Scientist: The target is a cupin domain-containing protein from Alphaproteobacteria, possibly just one domain of it. The site covers a helical stretch and neighboring loops and strands.

Target sequence: MTDQPIVAANVDAIAMQPAPINPDWILEGTPVARVGDIVKSTDRTTNSAVWDCTAGTFNWHFGIDETVHILDGEVEVSAAGFGKRVLRAGDVALFRAGTTARWHVPVYVRKIAFCRHPLPWPMGVAARALSRVRSLSLRPSLGLHPAG

Our starting minibinder, 93 residues long: GGPESEAAIAAMRAEVEELLDEIEELRVALLYRFVYEDYPYDYQYGPDDDDYEYMLGQIRQLIAEVYEALYALSLEELEGAYDEFRVVVAILR

Predicted structure:
């Protein structure tokens, strides 16, 4: 079954579910996090979700590239080589796969996350080459069909 | 085409199919290494076993479609595919 060409949602209408933070990552407080999934790309290399969290401090170990757009509240983020910054409504930040960032939520924060689950670059090259060859079989013949 | 032309096409297709077999074998090891061995991740918010299996399944399906597509290709197109897939295999190794 093919995916619909457009998937649209209102972030306030998304059903939120508990998304406990790994307890080993929590440094302070008892942050309560929730997530509401929105959509995945057809190849599942990207997804988007609404997320919120109450007060606490934790280390987040990013296994994927995550672009965050803050909707409400604020969070102070820090990482090696970056320093500290407070992100508030309207701010956007990319958290790169393979890195760790410390998150300090003073009261509450809500965000949209756009996550990218990249294929390793060699597999991306392979996928494009495979697709090109497949597409050759769809190309019309240059020969003429005899009138019947 | 004559029988020699058909034989040449079949032979080149077989060469391309051998490269496809190698790509299939390499995809699992490479993806597993880059997803699970080279990057920290959190299963809760990152690729989980289902996402991993889906990604592998998508590549496997594309390879299967290419197998079928090869039967519609000219000798020249097969030779091009061979050249291209040789490079892909070298990159994957």
């Amino acid at each position: 079954m093919t995916d619909q060409p457009i998937v649209a949602a209102n972030v306030d209408a998304i059903a939120m579910q508990p998304a406990p933070i790994n307890p080993d990552w929590i440094l302070e407080g008892t942050p309560v996090a929730r997530v509401g999934d929105i959509v995945k790309s057809t190849d599942r290399t990207t997804n988007s979700a609404v997320w919120d969290c109450t007060a606490g401090t934790f280390n987040w170990h990013f296994g994927i590239d995550e672009t965050v757009h803050i909707l409400d509240g604020e969070v102070e983020v820090s990482a090696a080589g970056f320093g500290k910054r407070v992100l508030r409504a309207g701010d956007v930040a990319l958290f790169r796969a393979g890195t760790t960032a410390r998150w300090h939520v003073p009261v509450y924060v809500r965000k949209i996350a756009f996550c990218r689950h990249p294929l390793p670059w060699p597999m991306g090259v392979a996928a494009r080459a495979l697709s090109r060859v497949r597409s050759l079989s769809l190309r019309p013949s240059l020969g003429l069909h005899p009138a019947g | 085409g004559g029988p020699e032309s058909e034989a040449a096409i079949a032979a080149m297709r077989a060469e391309v199919e051998e490269l496809l077999d190698e790509i299939e074998e390499l995809r699992v090891a490479l993806l597993y290494r880059f997803v699970y061995e080279d990057y920290p991740y959190d299963y809760q918010y990152g690729p989980d076993d289902d996402d991993y299996e889906y990604m592998l399944g998508q590549i496997r399906q594309l390879i299967a479609e290419v197998y079928e597509a090869l039967y519609a290709l000219s000798l020249e197109e097969l030779e091009g595919a061979y050249d291209e897939f040789r490079v892909v295999v070298a990159i994957l190794r």

Colleague: All the structures and binding outcomes we discuss are computed predictions, with no experimental measurement behind them.

Scientist: The first trial is Asp50→Asn, in the binder's second helix. Asp50 has no lasting contact with the target. What happens?

Colleague: Predicted affinity is about the same, so we keep the starting design. Asn50 also finds no partner, which suggests this charge matters little.

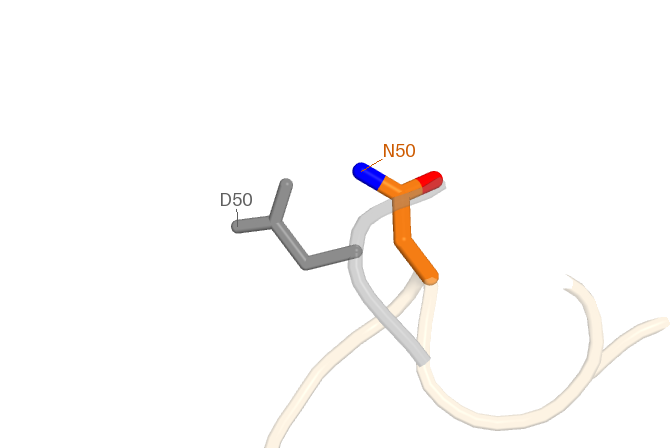
Asp50→Asn, with the old binder overlaid on the new pose: old side chains are gray, new ones orange and target residues blue, though none is near enough to appear here. Throughout, dashed lines are the polar contacts of just the one model drawn; the discussion ignores those that don't recur across predictions.

Scientist: What about Ala81→Val in the third helix, where alanine rests against the target's Val133?

Colleague: It is disfavored by the calculation. No reliable binding pose emerges, so I can only infer that branched valine crowds a spot suited to a methyl group.

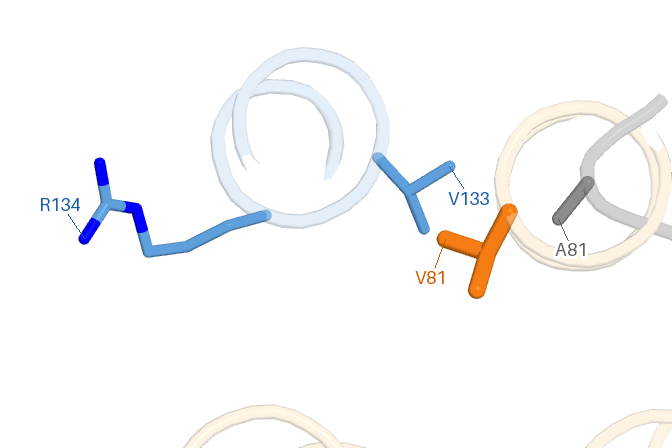
Ala81→Val, overlaid on the earlier pose beside target Val133 and Arg134.

Scientist: Next is Tyr54→Thr/Met55→Tyr in the second helix. Tyr54 hydrogen-bonds to the target's Thr42 backbone and lies against Asp43 and Arg44. Met55 only grazes Asp43, Arg44 and His117.

Colleague: The calculation is indifferent. Thr54 retains target Arg44, while Tyr55 meets Asp43 and Leu119. Gains at one position may offset losses at the other.

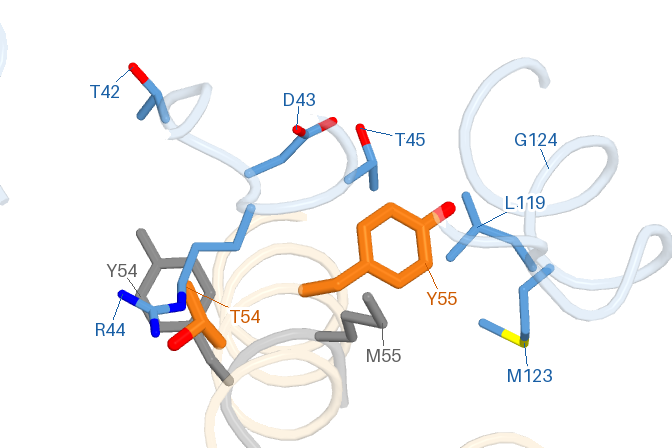
Tyr54→Thr/Met55→Tyr, with target Thr42, Asp43, Arg44 and Leu119.

Scientist: And Pro40→Asp? That binder loop proline has no consistent target partner.

Colleague: Expected affinity hardly moves. Aspartate makes no steady contact either, which probably explains the tolerance.

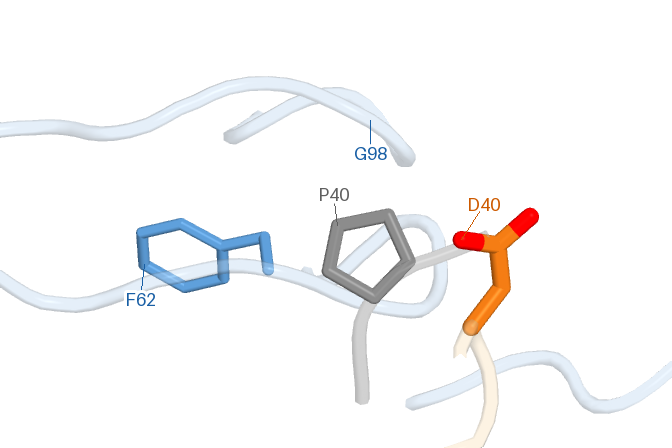
Pro40→Asp, near target Phe62 and Gly98.

Scientist: Take Ala69→Phe/Glu77→Ile. Ala69, in the second helix, brushes target Arg134 and Ser137. Glu77, in the third, leans on Leu136.

Colleague: The pair is expected to reduce affinity, and the binder cannot be placed with confidence. Phenylalanine may be too bulky, but its effect can't be separated from losing the glutamate.

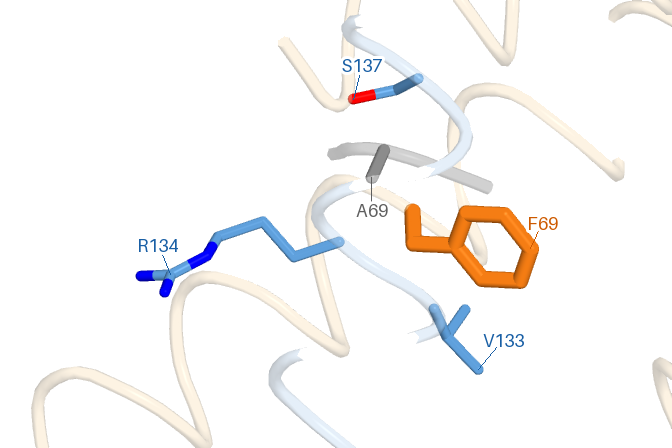
Ala69→Phe, overlaid on the earlier pose with target Val133, Arg134 and Ser137.

Scientist: How does Phe85→Leu fare? That third-helix ring covers the target's Ala129, Leu130 and Val133.

Colleague: It comes out level with the running best. Leucine gives up Leu130 but keeps the others, and binder Val66 picks up Val133. A smaller hydrophobic side chain seems adequate.

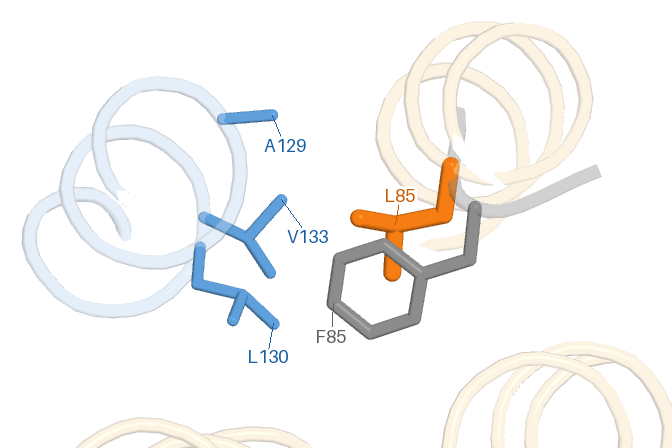
Phe85→Leu, with target Ala129, Leu130 and Val133.

Scientist: And Leu30→Phe in the first helix, where leucine touches target Pro122 and Met123?

Colleague: Again there is no clear predicted change. Phe30 contacts Pro120 and Met123, apparently trading one nonpolar fit for a comparable one.

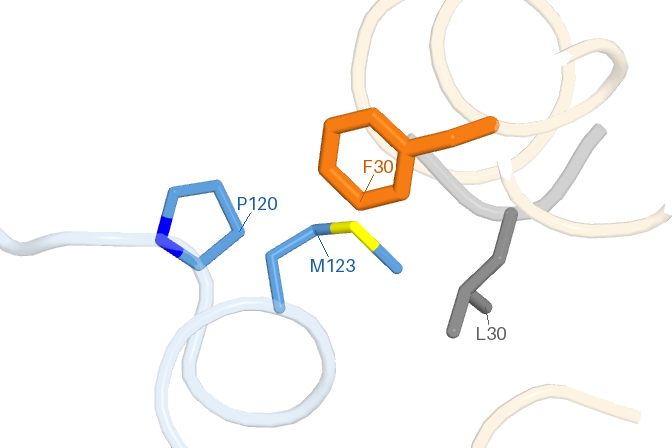
Leu30→Phe beside target Pro120 and Met123, with the old binder overlaid on the new pose.

Scientist: Now Pro40→Arg/Ala69→His, replacing the unengaged loop proline and the alanine that skims target Arg134 and Ser137.

Colleague: The calculation disfavors it and yields no dependable pose. Both trials with a ring at position 69 fare worse, hinting at crowding, though each includes another mutation.

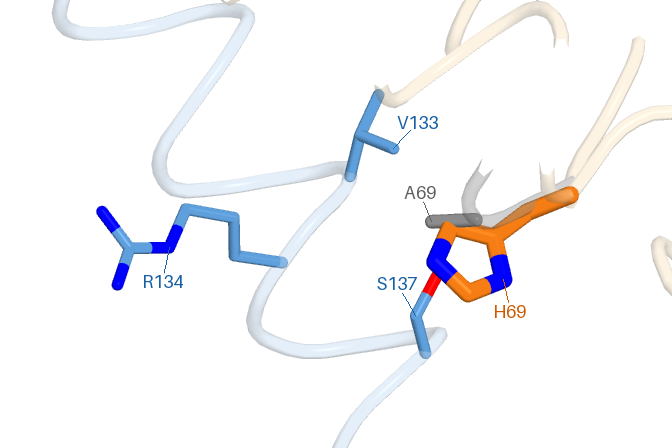
Ala69→His, with target Val133, Arg134 and Ser137.

Scientist: What of Leu73→Arg? This leucine, in the loop after the second helix, sits against target Leu136 and Ser137.

Colleague: It is expected to reduce affinity. The pose is too uncertain to read contacts from, but a charged group is plausibly a poor partner for Leu136.

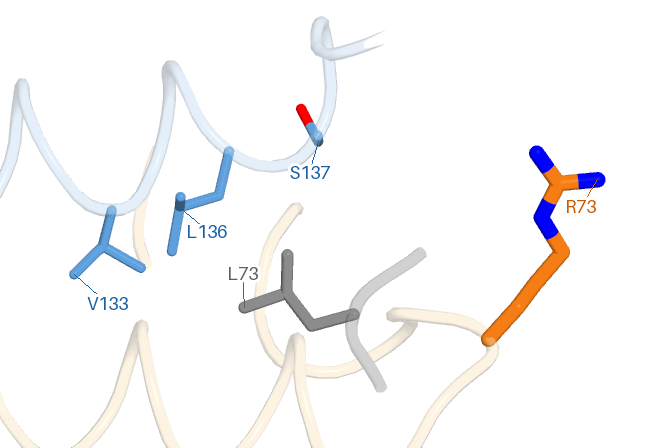
Leu73→Arg, overlaid on the earlier pose with target Val133, Leu136 and Ser137.

Scientist: Then Met55→Lys/Glu84→Gln. Met55 lightly touches target Asp43, Arg44 and His117. Glu84, in the third helix, contacts Ala129 and forms a salt bridge with Arg132.

Colleague: This is disfavored, so the starting design remains the running best. There is no trustworthy pose. Glutamine cannot form the salt bridge, and lysine might repel target Arg44; either could be responsible.

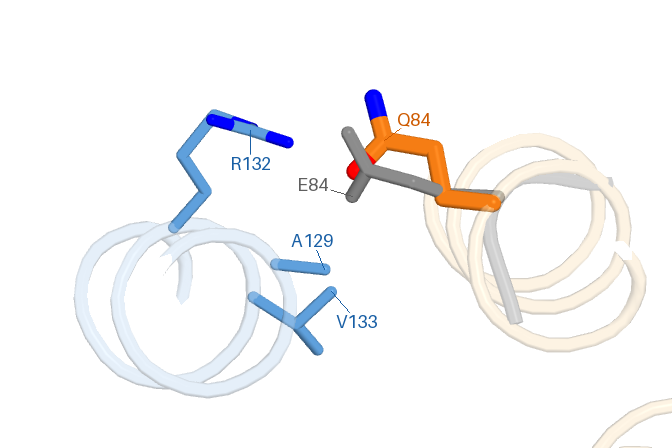
Glu84→Gln, overlaid on the earlier pose with target Ala129, Arg132 and Val133.

Scientist: Consider Phe34→Trp/Ile91→Ala. Phe34, in the first helix, lies on target Pro120 and Pro122. Ile91, in the third, meets Trp121 and Pro122.

Colleague: The pair is strongly favored by the calculation and becomes the running best. The pose shifts, and Trp34 nestles against target Arg44, Thr45 and the loop from His117 to Pro120, hydrogen-bonding to the backbones of His117 and Pro118. Ala91 keeps Trp121. Binder Arg27 gains Ala126 and Leu130, while some second-helix contacts lapse. Tryptophan's broad ring and NH donor offer a likely explanation, but shrinking residue 91 may also permit the shift, and neither mutation is tried alone.

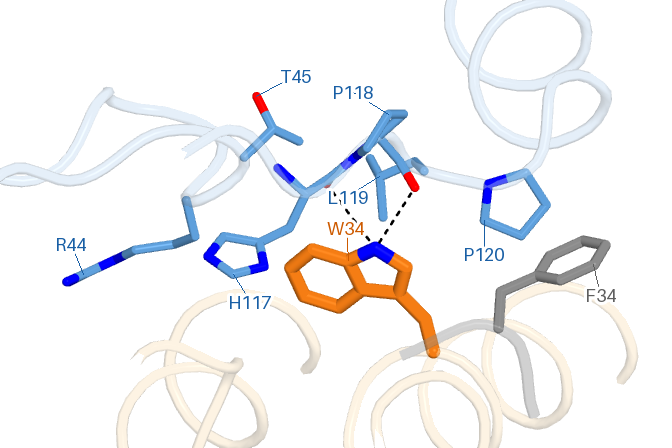
Phe34→Trp with target Arg44, Thr45 and His117 through Pro120, the old binder overlaid on the new pose.

Scientist: On that background, what does Glu65→Arg do? This second-helix glutamate forms a salt bridge with target Arg134.

Colleague: It is expected to reduce affinity sharply, and no convincing pose remains. Reversing the charge probably turns attraction to Arg134 into repulsion.

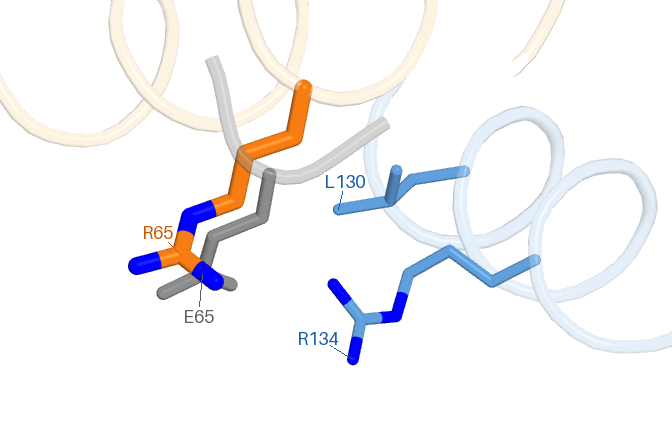
Glu65→Arg, with target Leu130 and Arg134.

Scientist: And Tyr54→Asp? The tyrosine still bonds to the target's Thr42 backbone and rests on Arg44.

Colleague: The calculation strongly disfavors it. Asp54 holds no steady contact, and binder Trp34 loses Thr45 and its hydrogen bond to His117. Threonine, tolerated earlier alongside Tyr55, kept touching Arg44, so packing there may matter more than offering an opposite charge.

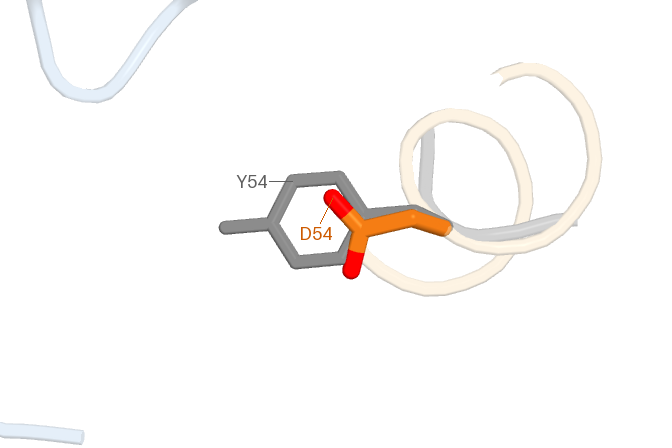
Tyr54→Asp, with the old binder overlaid on the new pose and no target residue near enough to draw.

Scientist: Next is Gln44→Asn in the binder's long loop. Gln44 now hydrogen-bonds to the backbones of target Ala19 and Pro20, and lies against Ala19 and Trp60.

Colleague: Predicted affinity is essentially unchanged, so glutamine stays. The shorter amide keeps only its Ala19 packing and hydrogen bond, suggesting the extra reach is dispensable.

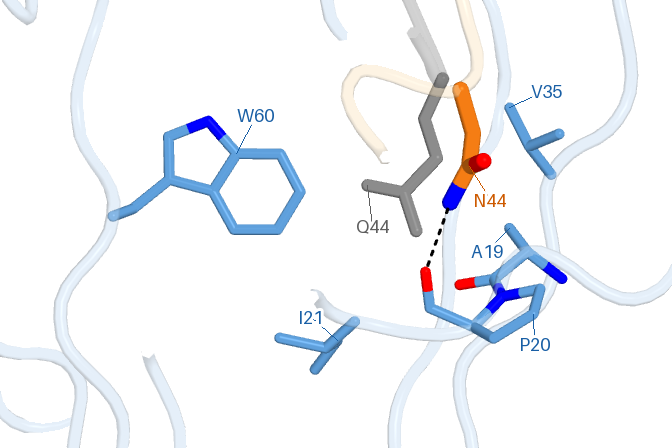
Gln44→Asn, with target Ala19, Pro20 and Trp60.

Scientist: What about Arg27→Met in the first helix? Arginine lies across target Met123, Ala126 and Leu130.

Colleague: It is expected to enhance affinity, and it joins the running best. Methionine touches the same residues, probably suiting this nonpolar patch because it brings flexibility without charge. Elsewhere, binder Ile23 gains Leu130 and binder Asp42 bonds to His117, while the losses include Tyr54's bond to target Thr42.

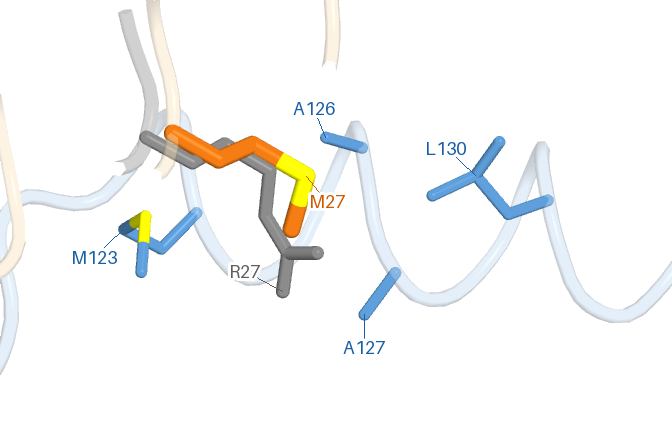
Arg27→Met, with target Met123, Ala126, Ala127 and Leu130.

Scientist: Now Asp51→Met/Ala72→Ile, both in the second helix. Asp51 forms salt bridges with target Lys40 and Arg44. Ala72 touches Ser137, and its backbone bonds to Arg139.

Colleague: That is heavily disfavored by the calculation. Met51 contacts Arg44 and His117 without the salt bridges, and Ile72 keeps only Ser137. Binder Trp34 also loses Arg44, Thr45 and its His117 bond. I suspect the lost charge pairing, though isoleucine may contribute.

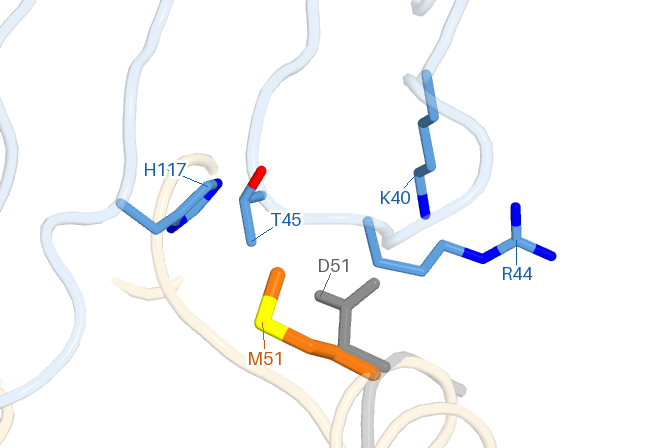
Asp51→Met, with target Lys40, Arg44, Thr45 and His117.

Scientist: How about Ala69→Val/Ala91→Glu? Ala69 now rests on target Arg134, and Ala91 on Trp121.

Colleague: The prediction is about even, and neither is carried forward. Val69 touches Arg134 and Ser137, while Glu91 retains Trp121. Binder Ala72 loses Ser137 and Glu77 loses a salt bridge to target Arg139, so gains and losses may cancel.

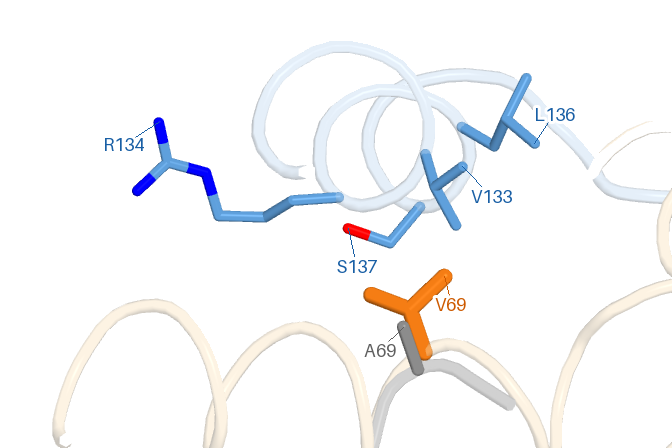
Ala69→Val, with target Val133, Arg134, Leu136 and Ser137.

Scientist: And Gly46→Leu? This binder loop glycine just skims target His117.

Colleague: It is expected to reduce affinity. Leucine finds no stable partner, binder Tyr39 loses Ile64 and its bond to Pro118, and binder Asp42 loses its His117 bond. Glycine may allow a loop shape that positions those neighbors.

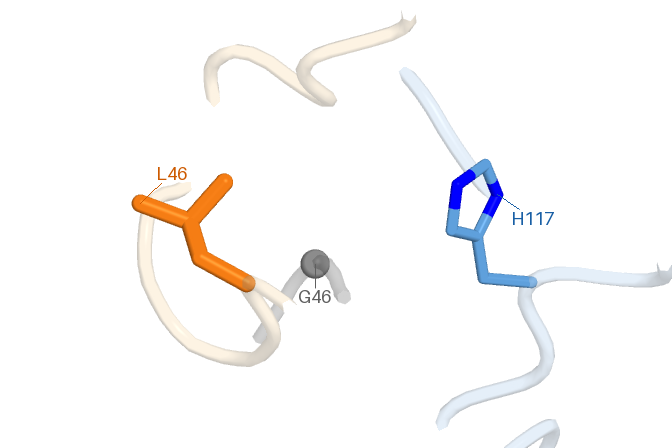
Gly46→Leu, with target His117.

Scientist: Which design is best overall?

Colleague: The one carrying Arg27→Met/Phe34→Trp/Ile91→Ala, which the calculation strongly favors over the start.

Its sequence: GGPESEAAIAAMRAEVEELLDEIEELMVALLYRWVYEDYPYDYQYGPDDDDYEYMLGQIRQLIAEVYEALYALSLEELEGAYDEFRVVVAALR

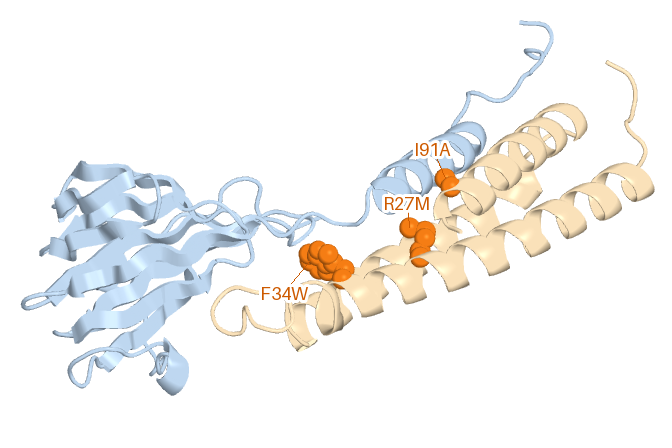
The whole final complex, target pale blue and binder pale orange, with Met27, Trp34 and Ala91 as orange spheres.

Scientist: So what does this target want from a binder?

Colleague: The predictions favor nonpolar side chains along its helix: binder Met27 against Met123, Ala126 and Leu130, leucine or phenylalanine at 30 and 85, a small alanine at 81, and Leu73 against Leu136. They favor Trp34 on the target loop from His117 to Pro120, introduced together with Ala91, although position 91 also appears to accept glutamate.

Around that core, they favor acids facing the target's basic residues, most clearly Glu65 opposite Arg134. Asp51 opposite Lys40 and Arg44, and Glu84 opposite Arg132, are supported only by paired mutations. Position 54 seems to need a side chain that stays against Arg44, and glycine is preferred to leucine at 46. The predictions argue against arginine at 65 or 73, aspartate at 54, valine at 81 and, more tentatively, rings at 69.